Scientist: The target is a bacterial nitrogen fixation protein: MKVAFATKSLDKIDDHFGHAKTMAIYEVDETGYKFIEYRHFEDIPDEEYDKIAYKVEGIKDCTIVYVIAIGATAAARIVKARIHPVKVNEPTPIEEMLEKLVDTLNTNPPPWLRKALTDSKEKI

The starting nanobody, numbered sequentially along its chain, is: QLQLVESGGGLVQAGGSLRLSCTASGSAYYMGWFRQGPGKEREFVAYISVGDGDTYYADSVKGRFTISRDNAKNTLYLQMNSLKSEDTAVYYCAAQPPFYNLELVWGKGTRVTVSS

The two are predicted to dock like this:
Amino acid sequence: MKVAFATKSLDKIDDHFGHAKTMAIYEVDETGYKFIEYRHFEDIPDEEYDKIAYKVEGIKDCTIVYVIAIGATAAARIVKARIHPVKVNEPTPIEEMLEKLVDTLNTNPPPWLRKALTDSKEKI
Amino acid sequence: QLQLVESGGGLVQAGGSLRLSCTASGSAYYMGWFRQGPGKEREFVAYISVGDGDTYYADSVKGRFTISRDNAKNTLYLQMNSLKSEDTAVYYCAAQPPFYNLELVWGKGTRVTVSS
Repeated sequence: MKVAFATKSLDKIDDHFGHAKTMAIYEVDETGYKFIEYRHFEDIPDEEYDKIAYKVEGIKDCTIVYVIAIGATAAARIVKARIHPVKVNEPTPIEEMLEKLVDTLNTNPPPWLRKALTDSKEKI
Repeated sequence: QLQLVESGGGLVQAGGSLRLSCTASGSAYYMGWFRQGPGKEREFVAYISVGDGDTYYADSVKGRFTISRDNAKNTLYLQMNSLKSEDTAVYYCAAQPPFYNLELVWGKGTRVTVSS
């Protein structure tokens, strides 16, 4: 399954969902993780288009998005797109969080996460 | 801190119906039901996505059980029809709280007994 990380530093979860210009994308399963790409997002003027929809579309293939901050409206829209936002309290190394996710997948993942993992394997 | 309170458990005859309720004290992204039968491990029953109302059921209950949610009351329901003795269990409400981690929050459970 794919997971996204909002990042300024490129190695930490340290950016806000709404303002992030870069998302780091990883492929993850119970065996480990693999870096895929950085996705870049242009600034869109507030009066032009729905900024939340633009950002959501750019990570629509992801199951989880890790951020340091996110607004309630954006969080609700992301969950509606079947993307689970995880907010960290402080800048956190991406690889540290990936190791925790792999451990969760190997122990007792929630049913919606287990389903997402199973569905990603069917698309091999 | 998210808290879950189940209600609606009881004794019911096979072929009967029962409706479980779970009231949440806070926000959740996903809510669901698990059950633990005598001498068995806790097993998944159903979940609902709070945002879009999409549902998923275990094969053993599909077509007999319906999960639903009242957003205004922040209350989850499980309508159980065509009950079988195999449905005898303690039923637990569970929720995925927003943010922070992927661990479920659990209610204390409500007992359902299906008699022949």

Colleague: Every structure and binding outcome here is a prediction from a modelled interface, not a measurement.

Scientist: The first trial is Q96->V in the binder, where the glutamine rests against target H84 and W112. What happens?

Colleague: It is predicted to bind far worse. The model cannot place the binder reliably, so there are no contacts to interpret, though losing the polar amide may matter.

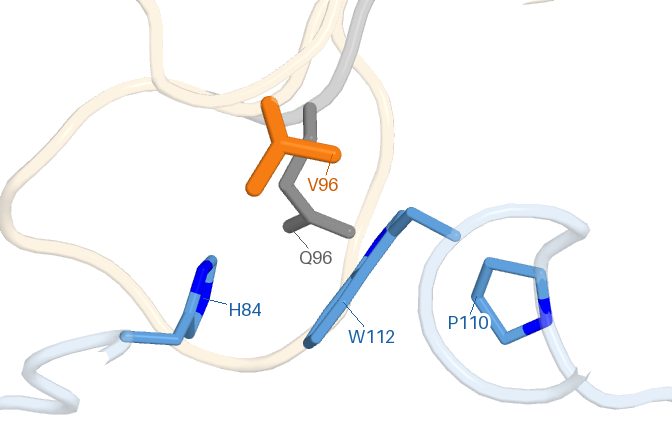
Q96->V is shown with the old side chain in gray, the new one in orange, and target H84, P110 and W112 in blue. Dashes in these pictures mark polar contacts in a single prediction; the text counts only contacts that most of the models share.

Scientist: What about Y100->S? That tyrosine touches target N89.

Colleague: It ranks higher and becomes the working design. Serine only grazes target V86, but binder F99 gains a backbone-to-backbone hydrogen bond with target K87, while binder N101 and L102 reach target V86 and I64, respectively. Removing the bulky ring probably lets the loop settle against the target's strands.

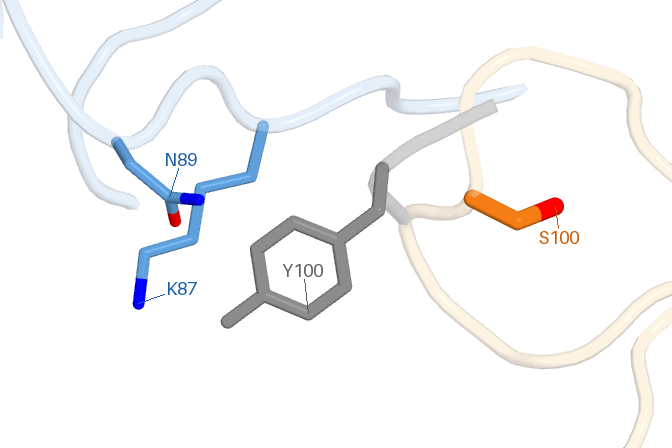
Y100->S is shown near target K87 and N89.

Scientist: And Y47->V/L102->F? The tyrosine lies against target P111 and W112, the leucine against target I64.

Colleague: The pair is predicted to be neutral and is not kept. F102 spreads across target I64, H84, P110 and L113, and binder N101 gains a hydrogen bond to target Y66, but V47 loses target P111. Gains and losses may cancel.

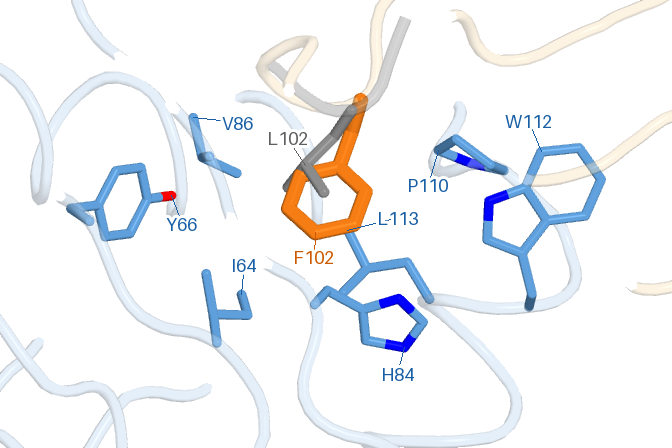
L102->F is shown among target I64, H84, P110 and L113.

Scientist: In the working design, Q96 touches target W112 and hydrogen-bonds to it. How does Q96->W fare?

Colleague: The calculation strongly disfavors it. The new ring meets target P110, P111 and W112, but the hydrogen bond disappears and binder L104 loses target P110. Tryptophan seems to crowd its neighbor while giving up a polar interaction.

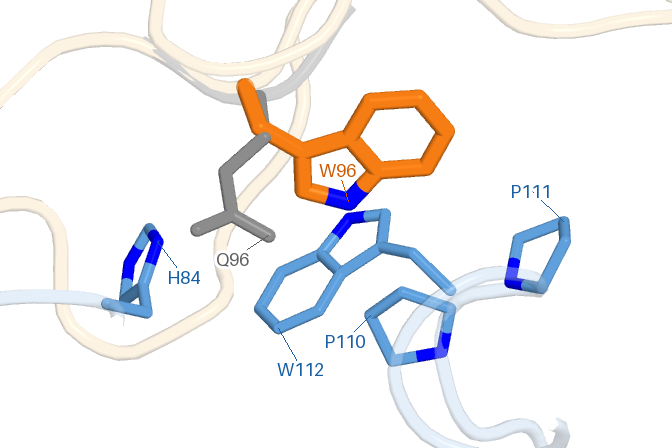
Q96->W is shown beside target H84, P110, P111 and W112.

Scientist: Take D54->E/N101->T. The aspartate lies against target R82 in a salt bridge, and the asparagine touches target V86.

Colleague: That ranks about the same, so the working design stays. Glutamate keeps the salt bridge, while threonine has no steady target contact. Conserving the charge may be enough at 54, and the lost contact at 101 appears to cost little here.

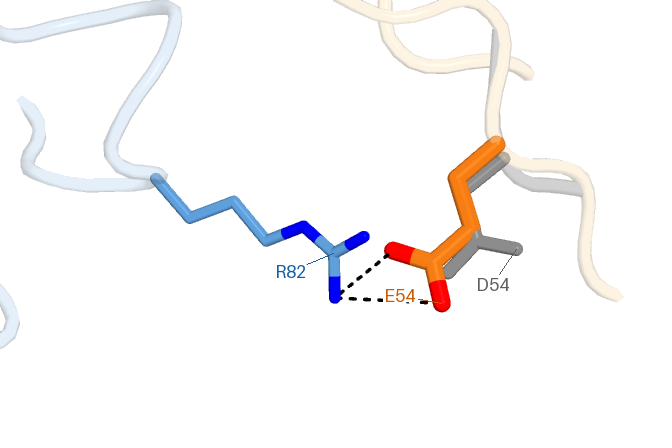
D54->E is shown with target R82.

Scientist: What of N101->D/L102->F, where the old residues touch target V86 and I64, respectively?

Colleague: This variant is more likely to bind, by the model, and both substitutions carry forward. D101 keeps target V86 and forms a salt bridge with target K100. F102 contacts target I64, H84, V86, L101, P110 and L113. The ring plausibly fills this largely hydrophobic patch better, though either substitution could supply the gain.

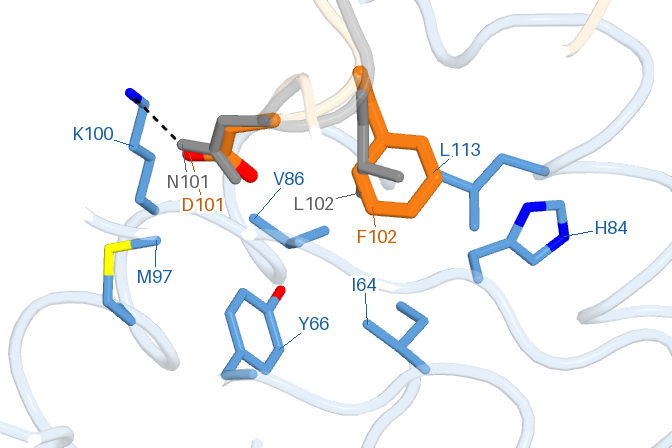
N101->D/L102->F is shown among target I64, H84, V86, K100 and L113.

Scientist: Binder Y30 sits against target H84 and W112, and binder Y56 against target K115. What does Y30->L/Y56->E do?

Colleague: It ranks far lower, and no reliable binding arrangement emerges. The aromatic faces may provide packing that leucine and glutamate cannot, but their effects can't be separated.

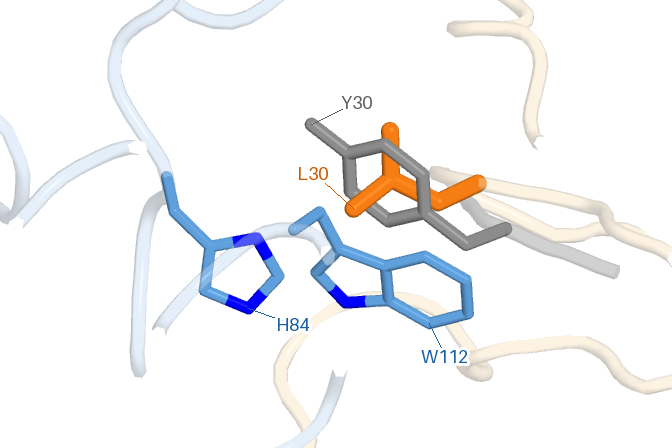
Y30->L is shown beside target H84 and W112.

Scientist: And Y30->W/Y47->N? Both tyrosines touch target W112, with Y30 also meeting target H84 and Y47 target P111.

Colleague: Binding is predicted to be far worse, with the binder's placement again uncertain. Tryptophan might be too large at 30, or asparagine too small and polar at 47, but there are no contacts to decide it.

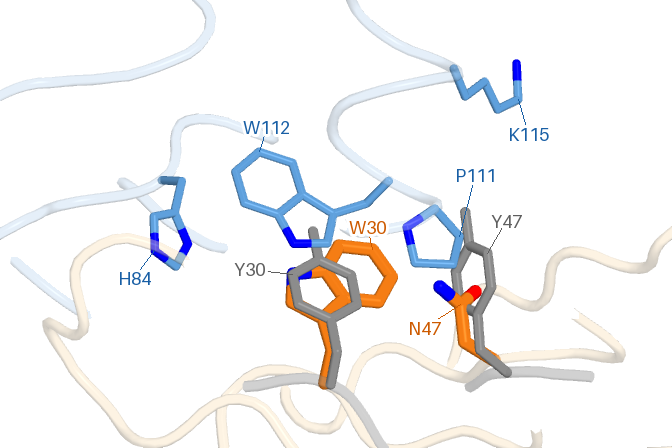
Y30->W/Y47->N is shown with target H84, P111, W112 and K115.

Scientist: Consider Q96->T/D101->N. The glutamine hydrogen-bonds to target W112, while the aspartate touches target V86 and pairs with target K100.

Colleague: The calculation favors it, making it the working design. T96 keeps both the packing and the hydrogen bond with target W112. N101 trades the salt bridge for a hydrogen bond to target Y66, and binder F102 gains target W112 while leaving target V86 and L101. Threonine resembles valine in shape but carries a hydroxyl, so a compact polar residue may suit 96, although neither substitution is tested alone.

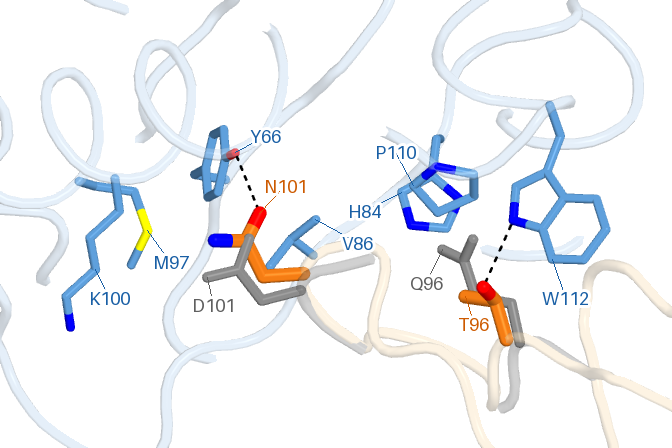
Q96->T/D101->N is shown with target Y66, V86, K100 and W112.

Scientist: Binder N101 now meets target Y66 and V86, and binder F102 meets target I64, H84, W112 and L113. What about N101->Y/F102->Q?

Colleague: It is predicted to be strongly deleterious. Y101 keeps the hydrogen bond and takes over much of the phenylalanine's patch, while Q102 hydrogen-bonds to target T104 and the backbone of target K100. The loop apparently rearranges, and a ring supplied from 101 may be a poor replacement for one at 102.

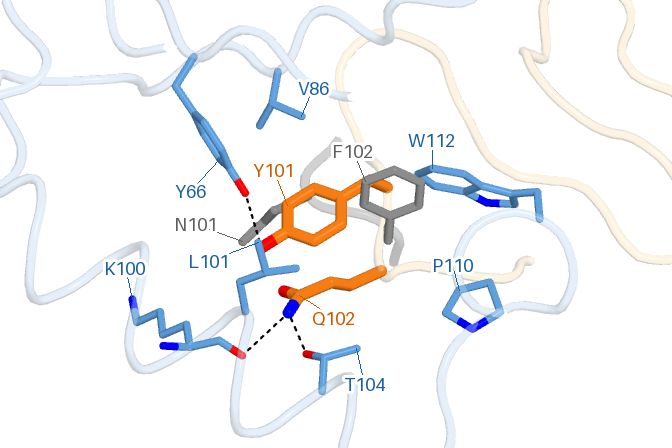
N101->Y/F102->Q is shown with target Y66, V86, K100, T104 and W112.

Scientist: How about Y29->L/F102->L? The tyrosine covers target V79, H84 and P85, and the phenylalanine occupies the patch around target I64.

Colleague: By the model, that is much less likely to bind. L29 keeps the same partners, and L102 exchanges target L113 for V86. Hydrogen bonds vanish from binder F99, S100 and N101 to target K87, H84 and Y66, respectively. One or both rings may hold the loop in position for those bonds.

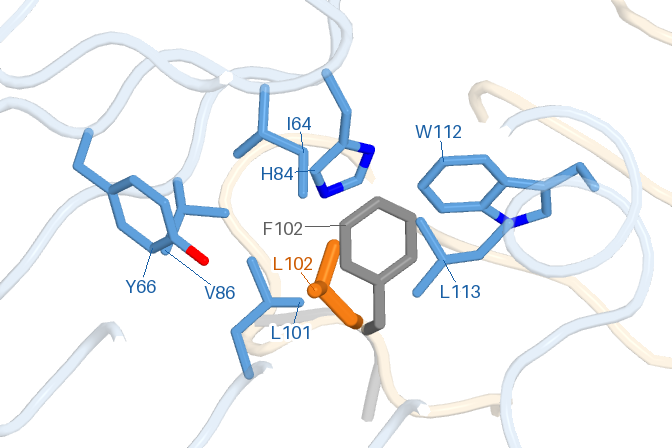
F102->L is shown among target I64, H84, V86, W112 and L113.

Scientist: Next is T96->Y/L104->M. The threonine hydrogen-bonds to target W112, and the leucine rests on target P110 and W112.

Colleague: The pair ranks far lower. Y96 touches target P110 and W112 without the hydrogen bond, M104 finds no steady partner, and binder N101 loses target Y66. As with tryptophan, a large ring at 96 may displace residue 104.

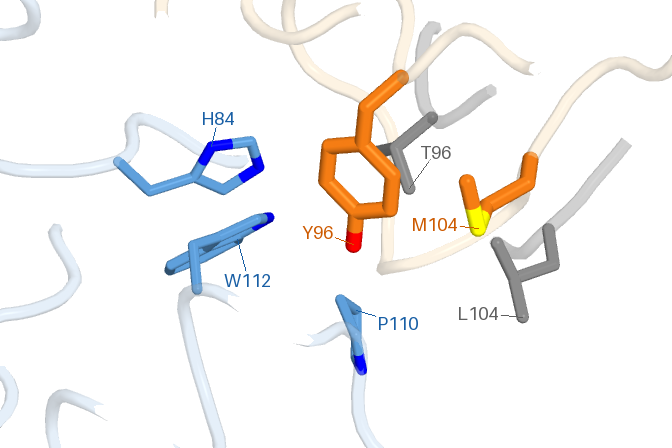
T96->Y/L104->M is shown near target H84, P110 and W112.

Scientist: What happens with Y30->M/F99->W? Y30 touches target W112, and F99 lies against target I70, A75, P85 and K87.

Colleague: It is predicted to bind far worse. M30 still touches target W112. W99 keeps its backbone hydrogen bond but loses target A75 and P85, and binder S100 loses its bond to target H84. The larger ring may fit this site poorly, though methionine could share the blame.

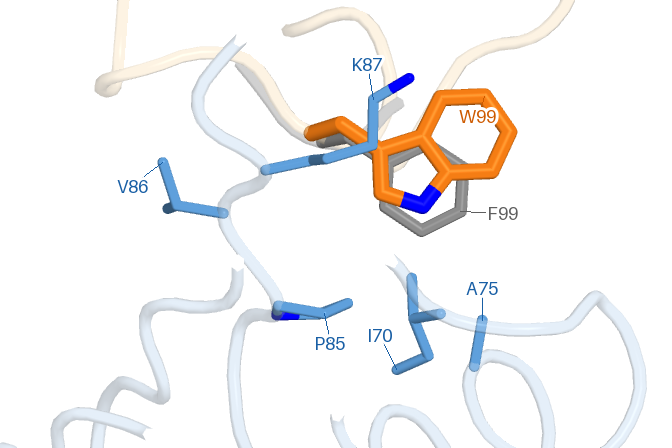
F99->W is shown among target I70, A75, P85 and K87.

Scientist: And Y56->D/L104->A? The tyrosine leans on target K115, the leucine on target P110 and W112.

Colleague: That is heavily disfavored by the calculation. D56 still touches target K115, and binder D54 gains a salt bridge to it. However, A104 has no steady contact, and binder T96 lets go of target W112. An added charge pair apparently cannot make up for a looser fit around that tryptophan.

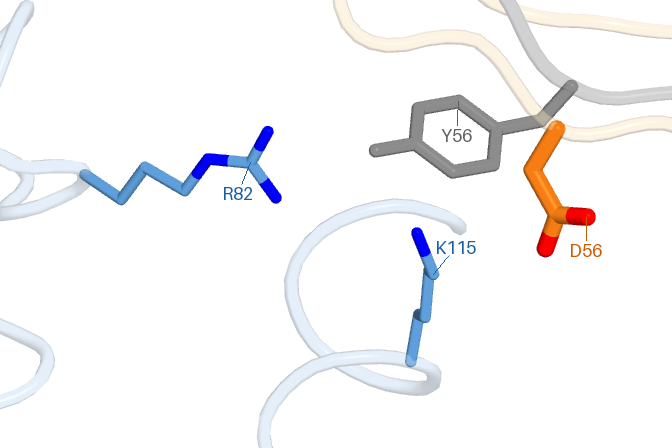
Y56->D is shown with target R82 and K115.

Scientist: Take Y29->D/T96->E, with Y29 on target V79, H84 and P85, and T96 bonded to target W112.

Colleague: It ranks lower. E96 hydrogen-bonds to target H84 and W112, but D29 only brushes target V79 and H84, and binder N101 loses target Y66. A short, charged side chain probably covers the nonpolar surface facing 29 poorly, though glutamate's own effect is unresolved.

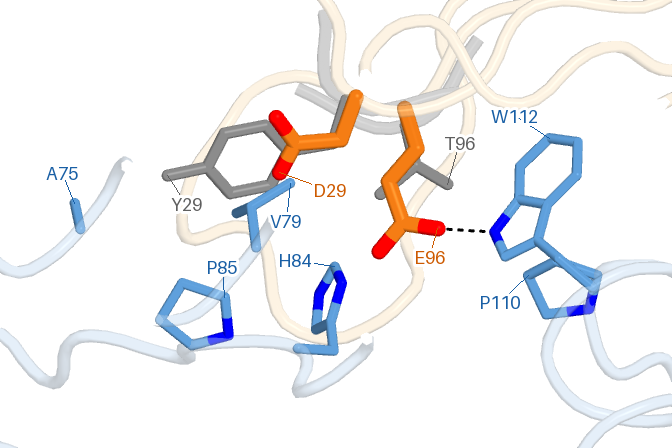
Y29->D/T96->E is shown with target V79, H84, P85 and W112.

Scientist: What about D54->K/F102->L? D54 pairs with target R82, and F102 contacts target I64, H84, W112 and L113.

Colleague: The combination is predicted to be deleterious. Lysine puts a positive charge beside target R82, L102 loses target H84 and L113, and binder N101 separates from target Y66. Repulsion and reduced packing could both contribute.

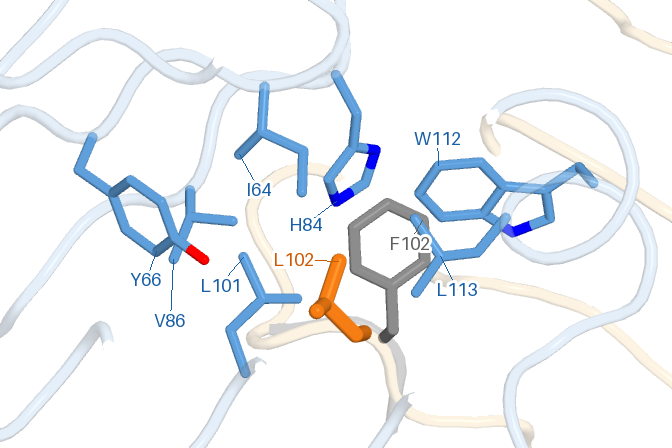
F102->L is shown beside target I64, Y66, H84, W112 and L113.

Scientist: And T96->M/F102->T? Both old residues touch target W112, with threonine supplying a hydrogen bond and phenylalanine covering the adjoining patch.

Colleague: The model makes this far less likely to bind and finds no dependable arrangement for the complex. Removing the hydroxyl and the ring together may undermine that site, but there are no contacts to confirm it.

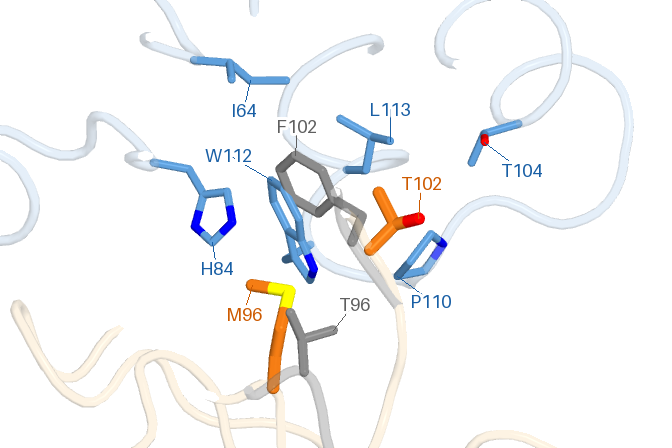
T96->M/F102->T is shown with target I64, H84, W112 and L113.

Scientist: Which design ranks highest overall?

Colleague: The one carrying Q96->T/Y100->S/L102->F, with position 101 back at its starting asparagine. It is predicted to bind far better than the start, and its interface is modelled with confidence: QLQLVESGGGLVQAGGSLRLSCTASGSAYYMGWFRQGPGKEREFVAYISVGDGDTYYADSVKGRFTISRDNAKNTLYLQMNSLKSEDTAVYYCAATPPFSNFELVWGKGTRVTVSS

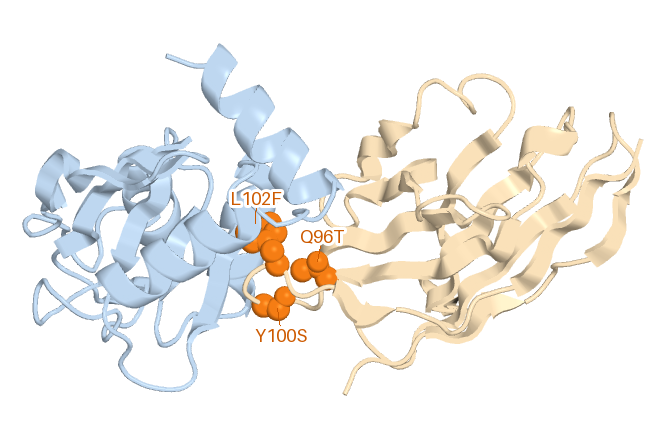
The whole final complex is shown with the target in pale blue, the binder in pale orange, and side chains that differ from the start as orange spheres.

Scientist: So what does this target want from a binder?

Colleague: The predictions favor aromatic cover over its largely nonpolar patches: binder F102 against target I64, H84, W112 and L113, binder F99 against target I70, A75 and P85, and binder Y29 against target V79, H84 and P85. Binder Y30, F34, F44, Y47 and L104 surround the target stretch from P110 to W112, and binder Y56 rests on target K115.

They also favor compact polar residues among those rings. Binder T96 hydrogen-bonds to target W112 and binder N101 to target Y66, while a small serine at binder position 100 seems to let the loop's backbone bond to the target. Acidic residues at binder positions 52 and 54 complement target R82.

The calculation disfavors valine or a large ring at binder position 96, and prefers serine to tyrosine at 100. With less certainty, because the substitutions come in pairs, it also argues against shrinking binder F102 or L104, enlarging F99, replacing Y29, Y30 or Y56, or placing a positive charge beside target R82.